# Reading a Nanobody Interface, One Variant at a Time

Target, a Ycf48/Hcf136-like domain-containing protein from Ignavibacteria: MTERYVFALTVSGTTIFAGTWGGGILRSGDNGGKWTSVNTGLTSQYVPSLTVSGKTIFAGTDGGVFRSTDNGGNWTAVNIGLARQYVPSLTVNGTTLYAGTFYGGVFRSTDNGGNWTAVNTGLTSQIVHALTGSGTTIFAGTDGGVFRSIDSGGNWTEVNIGLTRQIVLALTVSGTTIFAGTDSGIFRSTDNGGIGRQLVRV
Starting binder, a nanobody: DVQLQESGGGLVQAGGSLRLSCAASGSISNFVLVGWWRQAPGKEREFVARINRNGDTYLADSVKGRFTISIDSAENTLALQMNRLKPEDTAVYYCFALSFRLYWGQGTQVTVSS

Here is the predicted structure of the unmutated complex.
């Protein structure tokens, strides 16, 4: 497998990790100068998402979530409550992990990946491509638009940012501004997904 | 550029069977996942079944035991065998394929009459 499509990047301390499509995970300790495959224990080679919580690295894969506590030296599957779903999105908010999945919506772990609980109240679209968050607010980008939770996944509400059931592939947040990358362009909301909206097409 | 084409839909009596097929313009073995979703009138899309490149299958609880998903690598097709069909299985069935992107077919209508 020599193809090197990179889907995810994350930083843990001074180490950079890259999630690839079919080559597992790469690590660099020299600011991107050299890259080494770090796939011990990684039984799923398609890695669309990576996140870091403290010193622990998490990989979302085509076979669920994997965790490393030794800077990518070894990976362990951590799928209790999650099954081996495709996980295109992972994020950390505080010390809580969130996984966006293709079949089951959003899952949450409060024990460093030890257990996962489905957190889908009010989430009417279950293909979750993107997650981002700040404080107790989490946004989910789905095949049915953007959803927001202000209670750490306890409840989700649809966000009116000029989207009408569009497929949301990417999200980022800066303060109260949300950017959504969709199959129809880039959308922006400046009031945390409230009534006001702006539409920017690329 | 991936194109997916469903076939095999139609009208069937409750308790009957249908077999859906999905043909892909590229090699079906190059996808991470292939499968089926469905949408009944006035309802949200609902996951039905998927199969990965290792042959591992996963089916929704509502169809488990009645539907079977398979890949025919020689024919380059994905199949959904639907047995013991119920009126609530009435929907447009969409083939999907996941690689770098999620690709969808145009759908095929399945209608189950009582």
């Amino acid at each position: 497998m020599t193809e090197r499509y990179v889907f995810a990047l994350t930083v843990s301390g001074t180490t950079i990790f890259a999630g690839t499509w079919g080559g597992g995970i790469l690590r660099s300790g020299d600011n991107g100068g050299k890259w080494t495959s770090v796939n011990t224990g990684l039984t799923s080679q398609y890695v669309p998402s990576l996140t870091v919580s403290g010193k622990t690295i998490f990989a979302g894969t085509d076979g669920g979530v994997f965790r490393s506590t030794d800077n990518g030296g070894n990976w362990t599957a951590v799928n209790i409550g999650l099954a081996r779903q495709y996980v295109p999105s992972l994020t950390v908010n505080g010390t809580t992990l969130y996984a966006g999945t293709f079949y089951g919506g959003v899952f949450r772990s409060t024990d460093n990946g030890g257990n996962w609980t489905a957190v889908n109240t009010g989430l009417t679209s279950q293909i979750v491509h993107a997650l981002t968050g700040s404080g107790t607010t989490i946004f989910a980008g789905t095949d049915g638009g953007v959803f927001r939770s202000i209670d750490s996944g306890g409840n989700w509400t649809e966000v009116n940012i000029g989207l009408t059931r569009q497929i949301v592939l990417a999200l980022t947040v800066s303060g109260t501004t949300i950017f959504a990358g969709t199959d129809s362009g880039i959308f922006r909301s400046t009031d945390n997904g409230g009534i006001g909206r702006q539409l920017v097409r690329v | 550029d991936v194109q997916l084409q469903e076939s095999g839909g139609g009208l069937v009596q409750a308790g009957g069977s249908l077999r859906l097929s999905c043909a892909a313009s590229g090699s079906i073995s190059n996808f991470v996942l292939v499968g089926w979703w469905r949408q009944a009138p006035g309802k949200e899309r609902e996951f039905v079944a998927r199969i990965n490149r290792n042959g591992d299958t996963y089916l929704a609880d509502s169809v488990k035991g009645r539907f079977t998903i398979s890949i025919d690598s020689a024919e380059n097709t994905l199949a959904l065998q639907m047995n013991r069909l119920k009126p609530e299985d009435t929907a447009v069935y969409y083939c999907f394929a996941l690689s770098f992107r999620l690709y969808w077919g145009q759908g095929t209508q399945v209608t189950v009459s009582s």

## The site

Both chains are numbered sequentially as shown. Structures and outcomes alike are computed; no binding has been measured.

The target offers a patch made mostly of loops and rich in aromatic rings: Tyr5, Trp21, Tyr46, Tyr86, Phe102 and Tyr103, with Phe7 on a strand. Charged residues such as Asp62, Arg84 and Asp143 lie among them. In the starting model, the binder's CDR3 reaches Tyr5, Phe7, Trp21, Tyr86 and Phe102, while its CDR2 meets Tyr46 and Tyr103. CDR1 adds Val32, against Trp21, Tyr46 and Asp62, and Leu33, against Tyr86. Framework residues Trp37 and Trp104 rest on Ile127. This design is the first baseline, and each variant is compared with the baseline of its moment.

## CDR3 beside Trp21 and Phe102

Problem: Two CDR3 substitutions come together, arginine in place of Ser99 and aspartate in place of Leu102. Ser99 only grazes the target's Trp21, and Leu102 packs against the target's Phe102. How does the pair change binding?

Solution: It is predicted to leave binding about as it is, so the baseline stays. Arg99 now packs on Trp21. Asp102 keeps touching Phe102 and hydrogen-bonds to His129, but sits near Asp143, while the binder's Arg101 gains a salt bridge with Asp183 and packs on Leu169. The repulsion between Asp102 and Asp143, both negative, may offset some of the gains.

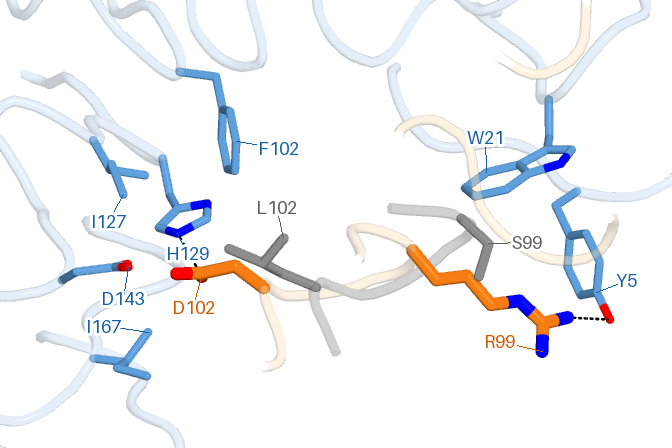
Aspartate in place of Leu102 and arginine in place of Ser99, near the target's Trp21, Phe102, His129 and Asp143; old side chains are gray, new ones orange and target residues blue. These views use one predicted model apiece and draw its polar contacts as dashes; the text counts only contacts that most of the models share.

## CDR2 and CDR3 across the aromatic patch

Problem: Phenylalanine is placed in CDR2 in place of Tyr58, which packs on the target's Tyr103. Does this substitution tend to improve or spoil binding?

Solution: It seems to do neither; the variant is predicted to rank about level, and the baseline stays. Phe58 still packs on Tyr103 and adds Ala83, while the binder's Arg50 gains a hydrogen bond to the backbone of Arg84. The two side chains differ only by a hydroxyl, which probably matters little here.

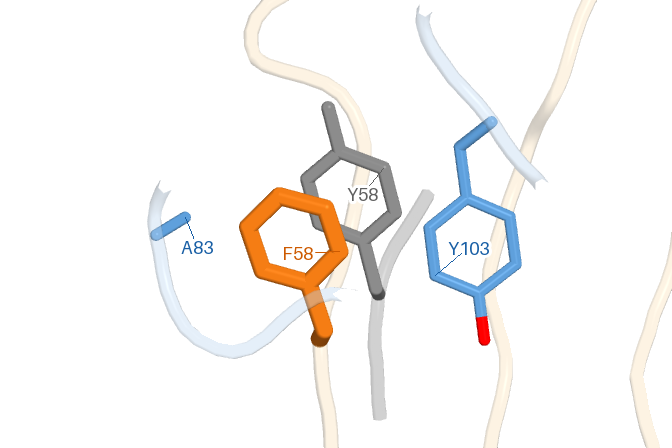
Phenylalanine in place of Tyr58, with the target's Ala83 and Tyr103.

Problem: Glutamine in place of Arg53 in CDR2 is paired with tyrosine in place of Phe100 in CDR3. Arg53 hydrogen-bonds to and packs on the target's Tyr46; Phe100 packs on Tyr5, Phe7 and Trp21. Should the variant be considered a downgrade from the baseline?

Solution: No, it is essentially a lateral move by prediction, and the baseline stays. Yet Gln53 holds no steady contact, and Tyr100 keeps only Phe7. Contacts alone do not explain why so much can be lost at so little predicted cost.

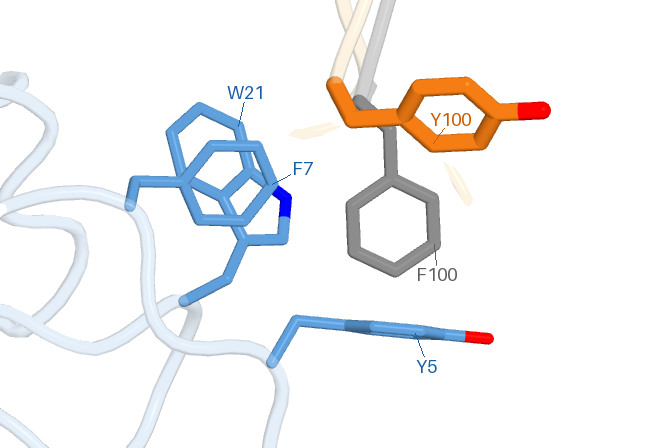
Tyrosine in place of Phe100, with the target's Tyr5, Phe7 and Trp21.

Problem: Leucine in place of Tyr58 joins aspartate in place of Ser99. Tyr58 packs on the target's Tyr103, and Ser99 only brushes Trp21. Is the pair's effect on affinity positive, negative or null?

Solution: Positive, according to the prediction, so both substitutions carry forward into a new baseline. Leu58 packs on Gln85, and Asp99 hydrogen-bonds to Trp21. Arg50 hydrogen-bonds to the backbone of Arg84, and the backbone of the binder's Thr57 hydrogen-bonds to Arg84 as well. The added polar contacts may help, but the pair cannot be split into separate contributions.

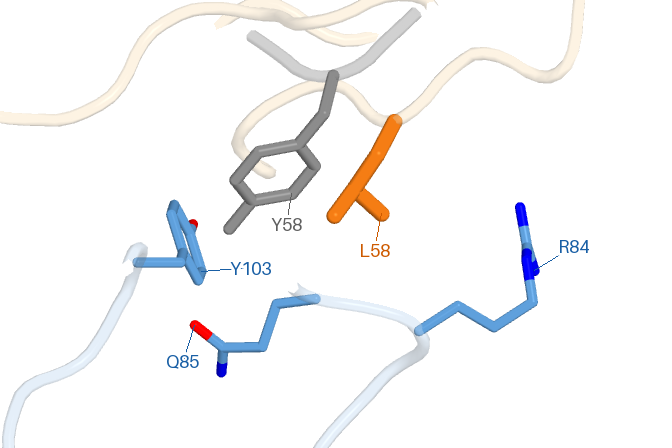
Leucine in place of Tyr58, with the target's Arg84, Gln85 and Tyr103.

Problem: Asparagine replaces two residues at once, Arg53 in CDR2 and Leu98 in CDR3. Arg53 hydrogen-bonds to and packs on Tyr46, while Leu98 packs on Tyr86. How does this change binding?

Solution: It is predicted to erode binding, and the baseline stays. Asn53 keeps both kinds of contact with Tyr46, and Asn98 shifts to Phe102. Asn52 gains a hydrogen bond to Asp62, and the backbone of Asp99 makes one to Trp21. A polar side chain at 98 probably suits the aromatic surroundings less well than leucine.

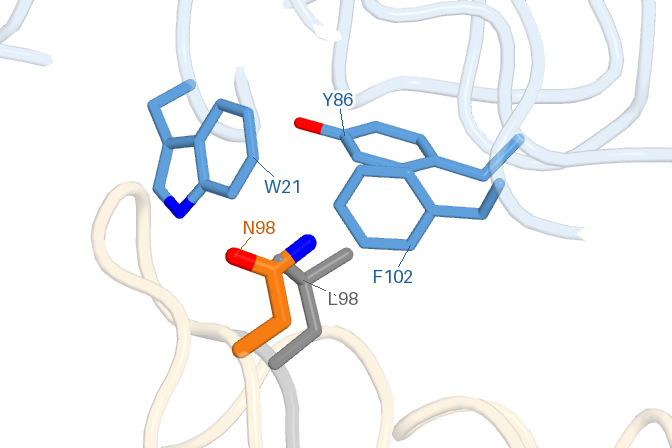
Asparagine in place of Leu98, with the target's Trp21, Tyr86 and Phe102.

Problem: Glutamate in place of Arg50 in CDR2 comes with phenylalanine in place of Leu98 in CDR3. Arg50 hydrogen-bonds to the backbone of Arg84, though the two positive charges lie close; Leu98 packs on Tyr86. Does the variant tend to improve or spoil binding?

Solution: It tends to spoil it, and by a large predicted margin; the baseline stays. The model settles on no trustworthy placement, so there are no new contacts to interpret. A negative charge near Arg84 might look attractive on paper, so charge alone does not account for the result.

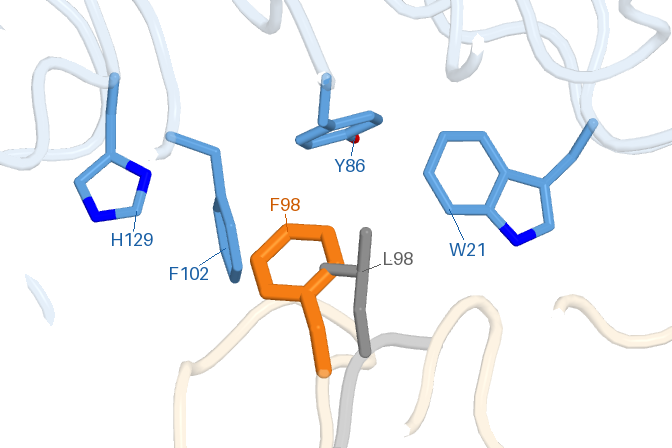
Phenylalanine in place of Leu98, with the target's Trp21, Tyr86, Phe102 and His129.

Problem: Aspartate in place of Asn54 in CDR2 is combined with methionine in place of Phe100 in CDR3. Asn54 has no steady contact, whereas Phe100 packs on Tyr5, Phe7 and Trp21. Is this variant a downgrade from the baseline?

Solution: No, it is predicted to be an upgrade, and both substitutions carry forward. Asp54 still has no steady contact, and Met100 packs on the same three residues. Methionine evidently supplies the nonpolar surface this spot uses, but the contacts do not explain the gain.

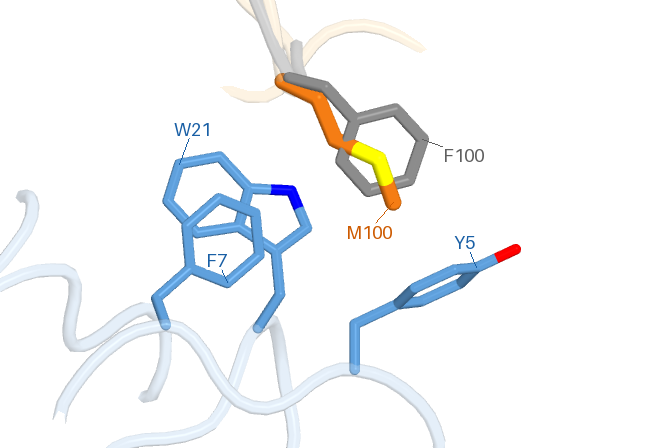
Methionine in place of Phe100, with the target's Tyr5, Phe7 and Trp21.

Problem: Asparagine in place of Arg53 is tried with phenylalanine in place of Leu98. Arg53 hydrogen-bonds to Tyr46, and Leu98 packs on Tyr86 and Phe102. Is the effect on affinity positive, negative or null?

Solution: Null, or close to it, by prediction; the baseline stays. Asn53 keeps the hydrogen bond, Phe98 adds Trp21 to its two earlier partners, and the binder's Phe96 packs on Tyr103. Both replacements preserve the character of the old contacts, polar at 53 and nonpolar at 98, which may be why little changes.

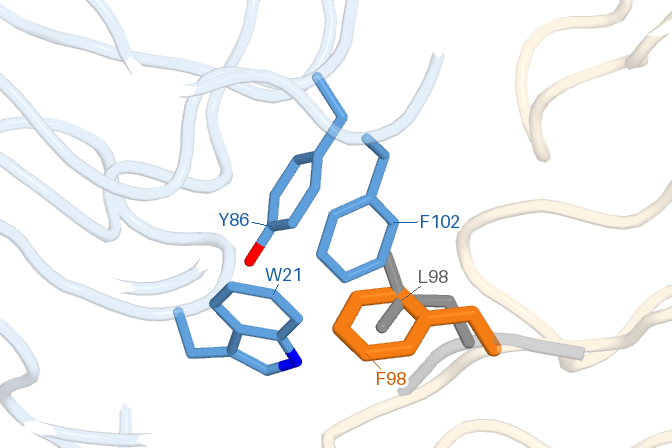
Phenylalanine in place of Leu98, with the target's Trp21, Tyr86 and Phe102.

Problem: Isoleucine in place of Asp56 in CDR2 accompanies methionine in place of Leu98 in CDR3. Asp56 forms a salt bridge with Arg84, and Leu98 packs on Tyr86 and Phe102. How does the pair change binding?

Solution: It is predicted to erode binding severely, so the baseline stays. The modelled pose is too uncertain to yield contacts. Uncharged isoleucine cannot form the salt bridge with Arg84, a likely part of the loss, though methionine's share is unknown.

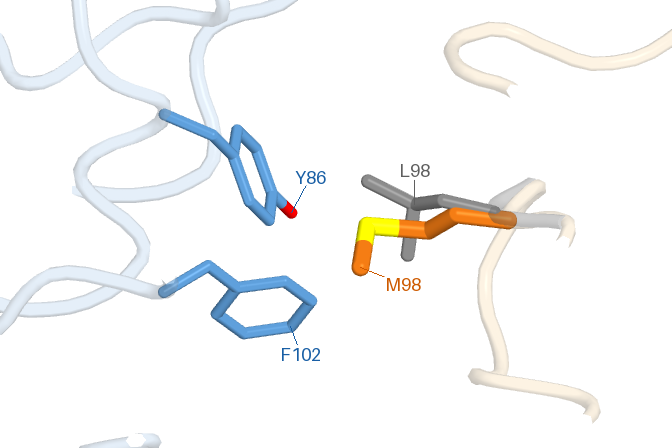
Methionine in place of Leu98, with the target's Tyr86 and Phe102; the variant is laid onto the earlier design's pose.

## CDR1 and CDR3 around Tyr86 and Tyr103

Problem: Alanine in place of Leu33 in CDR1 is joined by arginine in place of Phe96 in CDR3. Leu33 packs on Tyr86, and Phe96 makes slight contact with Tyr103. Does this combination tend to improve or spoil binding?

Solution: It tends to spoil it, with a large predicted drop, and the baseline stays. Again the model gives no reliable pose. Arginine brings a charge where a nonpolar ring had been, which may be unfavorable, but this variant cannot separate the two substitutions.

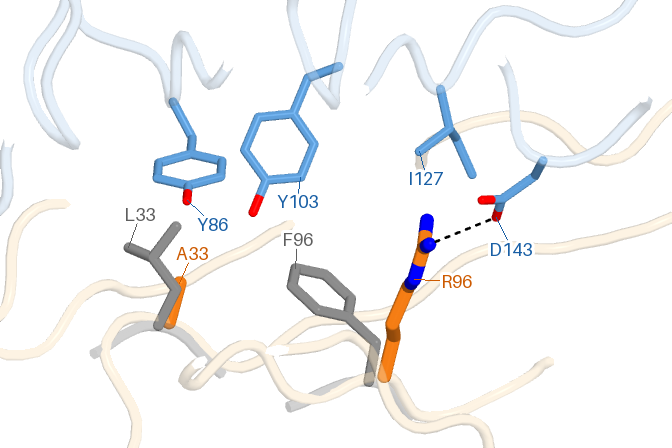
Arginine in place of Phe96 and alanine in place of Leu33, with the target's Tyr86, Tyr103, Ile127 and Asp143.

Problem: Two CDR3 side chains change, to alanine in place of Leu98 and leucine in place of Met100. Leu98 packs on Tyr86 and Phe102; Met100 packs on Tyr5, Phe7 and Trp21. Should the variant be considered a downgrade?

Solution: Yes, a steep one by prediction, and the baseline stays. Ala98 keeps only Phe102, and Leu100 keeps Phe7 and Trp21 but loses Tyr5. Arg53 packing on Tyr46 does not make up for it. The reduced nonpolar contact is a plausible cause, shared between the two positions.

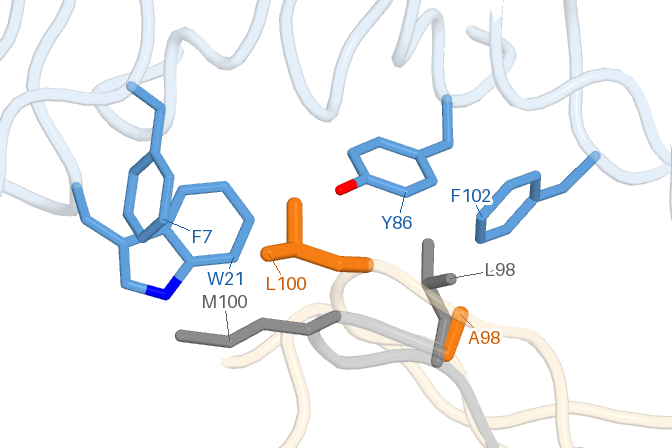
Leucine in place of Met100 and alanine in place of Leu98, with the target's Phe7, Trp21, Tyr86 and Phe102; the old binder is laid onto the new pose.

Problem: Alanine in place of Leu33 now stands alone. Leu33 packs on Tyr86. Is its effect on affinity positive, negative or null?

Solution: Positive, and large, by prediction; the substitution carries forward. Ala33 merely skims Tyr103, but the neighborhood changes: Asn52 hydrogen-bonds to the backbone of Asp62, Asp54 forms a salt bridge with Arg84, Asp56 packs on Arg84, and Arg50 no longer crowds that positive charge. The smaller side chain may let CDR2 settle better. Since the same baseline fared far worse with arginine at 96 added, that arginine is the likely source of the earlier harm.

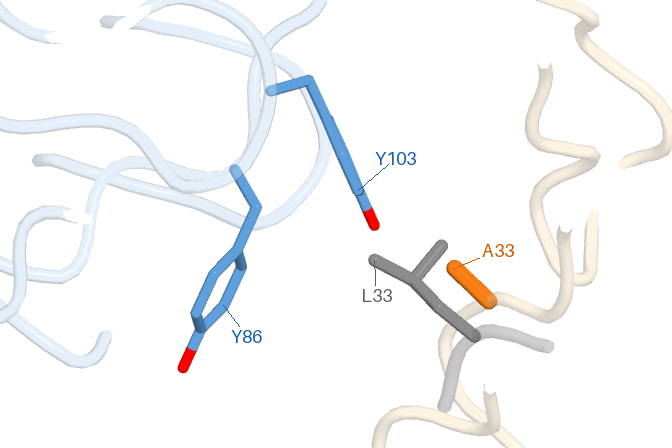
Alanine in place of Leu33, with the target's Tyr86 and Tyr103.

## CDR2 facing Arg84 and Tyr103

Problem: Lysine in place of Arg50 is paired with asparagine in place of Asp54. Arg50 hydrogen-bonds to the backbone of Arg84 and packs on Tyr103; Asp54 forms a salt bridge with Arg84. How does the pair change binding?

Solution: It is predicted to erode binding heavily, and the baseline stays. Lys50 still packs on Tyr103 but loses the hydrogen bond, Asn54 has no steady contact, and Asp56 stops packing on Arg84. Neutral asparagine cannot replace the salt bridge, which probably accounts for part of the drop.

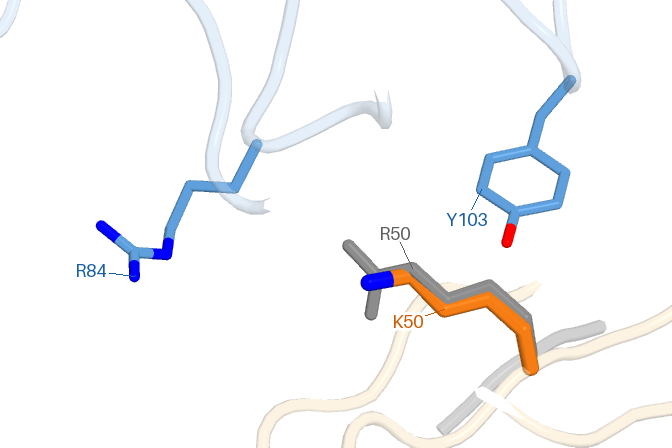
Lysine in place of Arg50, with the target's Arg84 and Tyr103.

Problem: Alanine is substituted in place of Leu58, which packs on Tyr103. Does it tend to improve or spoil binding?

Solution: It tends to spoil it, by prediction, and the baseline stays. Ala58 makes no steady contact, and Asn52 loses its hydrogen bond to the backbone of Asp62. Alanine is probably too small to provide the nonpolar contact that leucine gives.

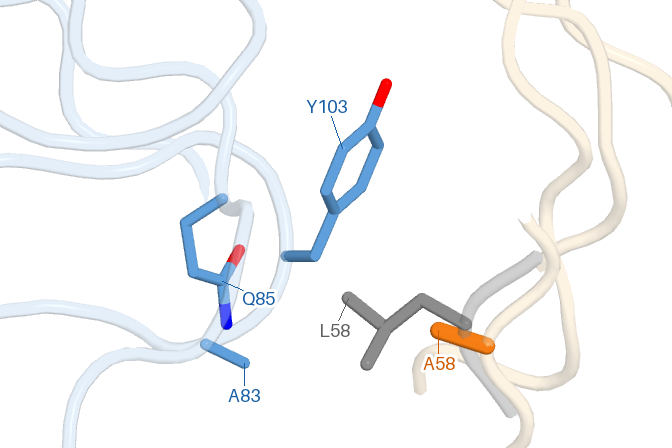
Alanine in place of Leu58, with the target's Ala83, Gln85 and Tyr103.

Problem: Proline in place of Leu58 comes with arginine in place of Leu102 in CDR3. Leu58 packs on Tyr103, and Leu102 on Phe102 and Ile127. Is the variant a downgrade from the baseline?

Solution: Yes, and a large one by prediction; the baseline stays. Pro58 has no steady contact. Arg102 packs on Phe102, His129 and Ile167, hydrogen-bonds to His129 and forms a salt bridge with Asp143. Trp37 adds Phe102 and Tyr103, and Arg53 packs on Tyr46, but Asn52 loses its hydrogen bond and Asp56 its packing on Arg84. The new charge pairing evidently does not compensate for what is lost, though the two substitutions cannot be weighed separately.

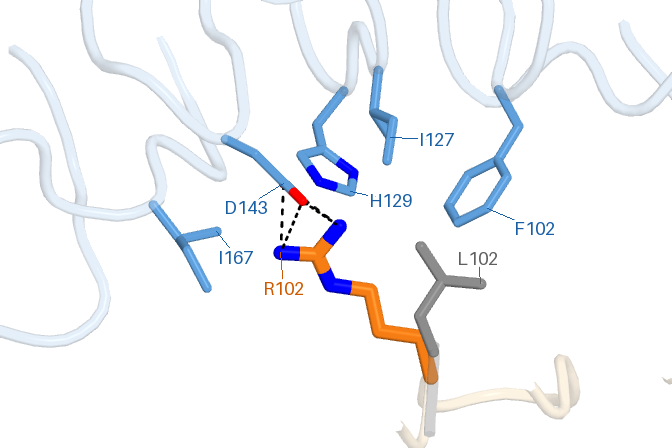
Arginine in place of Leu102, with the target's Phe102, Ile127, His129, Asp143 and Ile167.

## The whole interface

The best design by prediction is the baseline that carries Ala33, Asp54, Leu58, Asp99 and Met100, and it ranks far better than the start.

Final binder: DVQLQESGGGLVQAGGSLRLSCAASGSISNFVAVGWWRQAPGKEREFVARINRDGDTLLADSVKGRFTISIDSAENTLALQMNRLKPEDTAVYYCFALDMRLYWGQGTQVTVSS

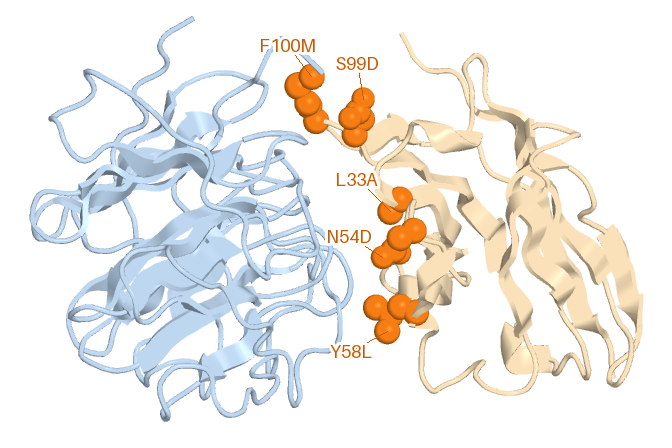
The whole final complex, with the target pale blue, the binder pale orange and the side chains that differ from the start shown as orange spheres.

## What this target wants from a binder

The predictions favor nonpolar CDR3 side chains against the aromatic patch. At 98, leucine serves well and phenylalanine is tolerated in one pairing; asparagine, alanine and methionine appear only in variants that lose ground, each with a second change. At 100, methionine covers Tyr5, Phe7 and Trp21. At 96, keep phenylalanine and avoid arginine.

Around Arg84, the predictions favor aspartate at 54 and 56, with arginine at 50 reaching the backbone. Replacements at 50 and 56 fare badly, but always in company, so their individual costs remain uncertain. Position 53 is more forgiving: asparagine can keep the hydrogen bond to Tyr46.

Size matters at two positions. Alanine at 33 is clearly favored over leucine, while at 58 leucine is favored over alanine. At 99, aspartate can hydrogen-bond to Trp21, though its benefit was seen only alongside Leu58. At 102, leucine rests on Phe102 and Ile127, and the charged replacements tried there bring no predicted gain, even when they find new polar partners.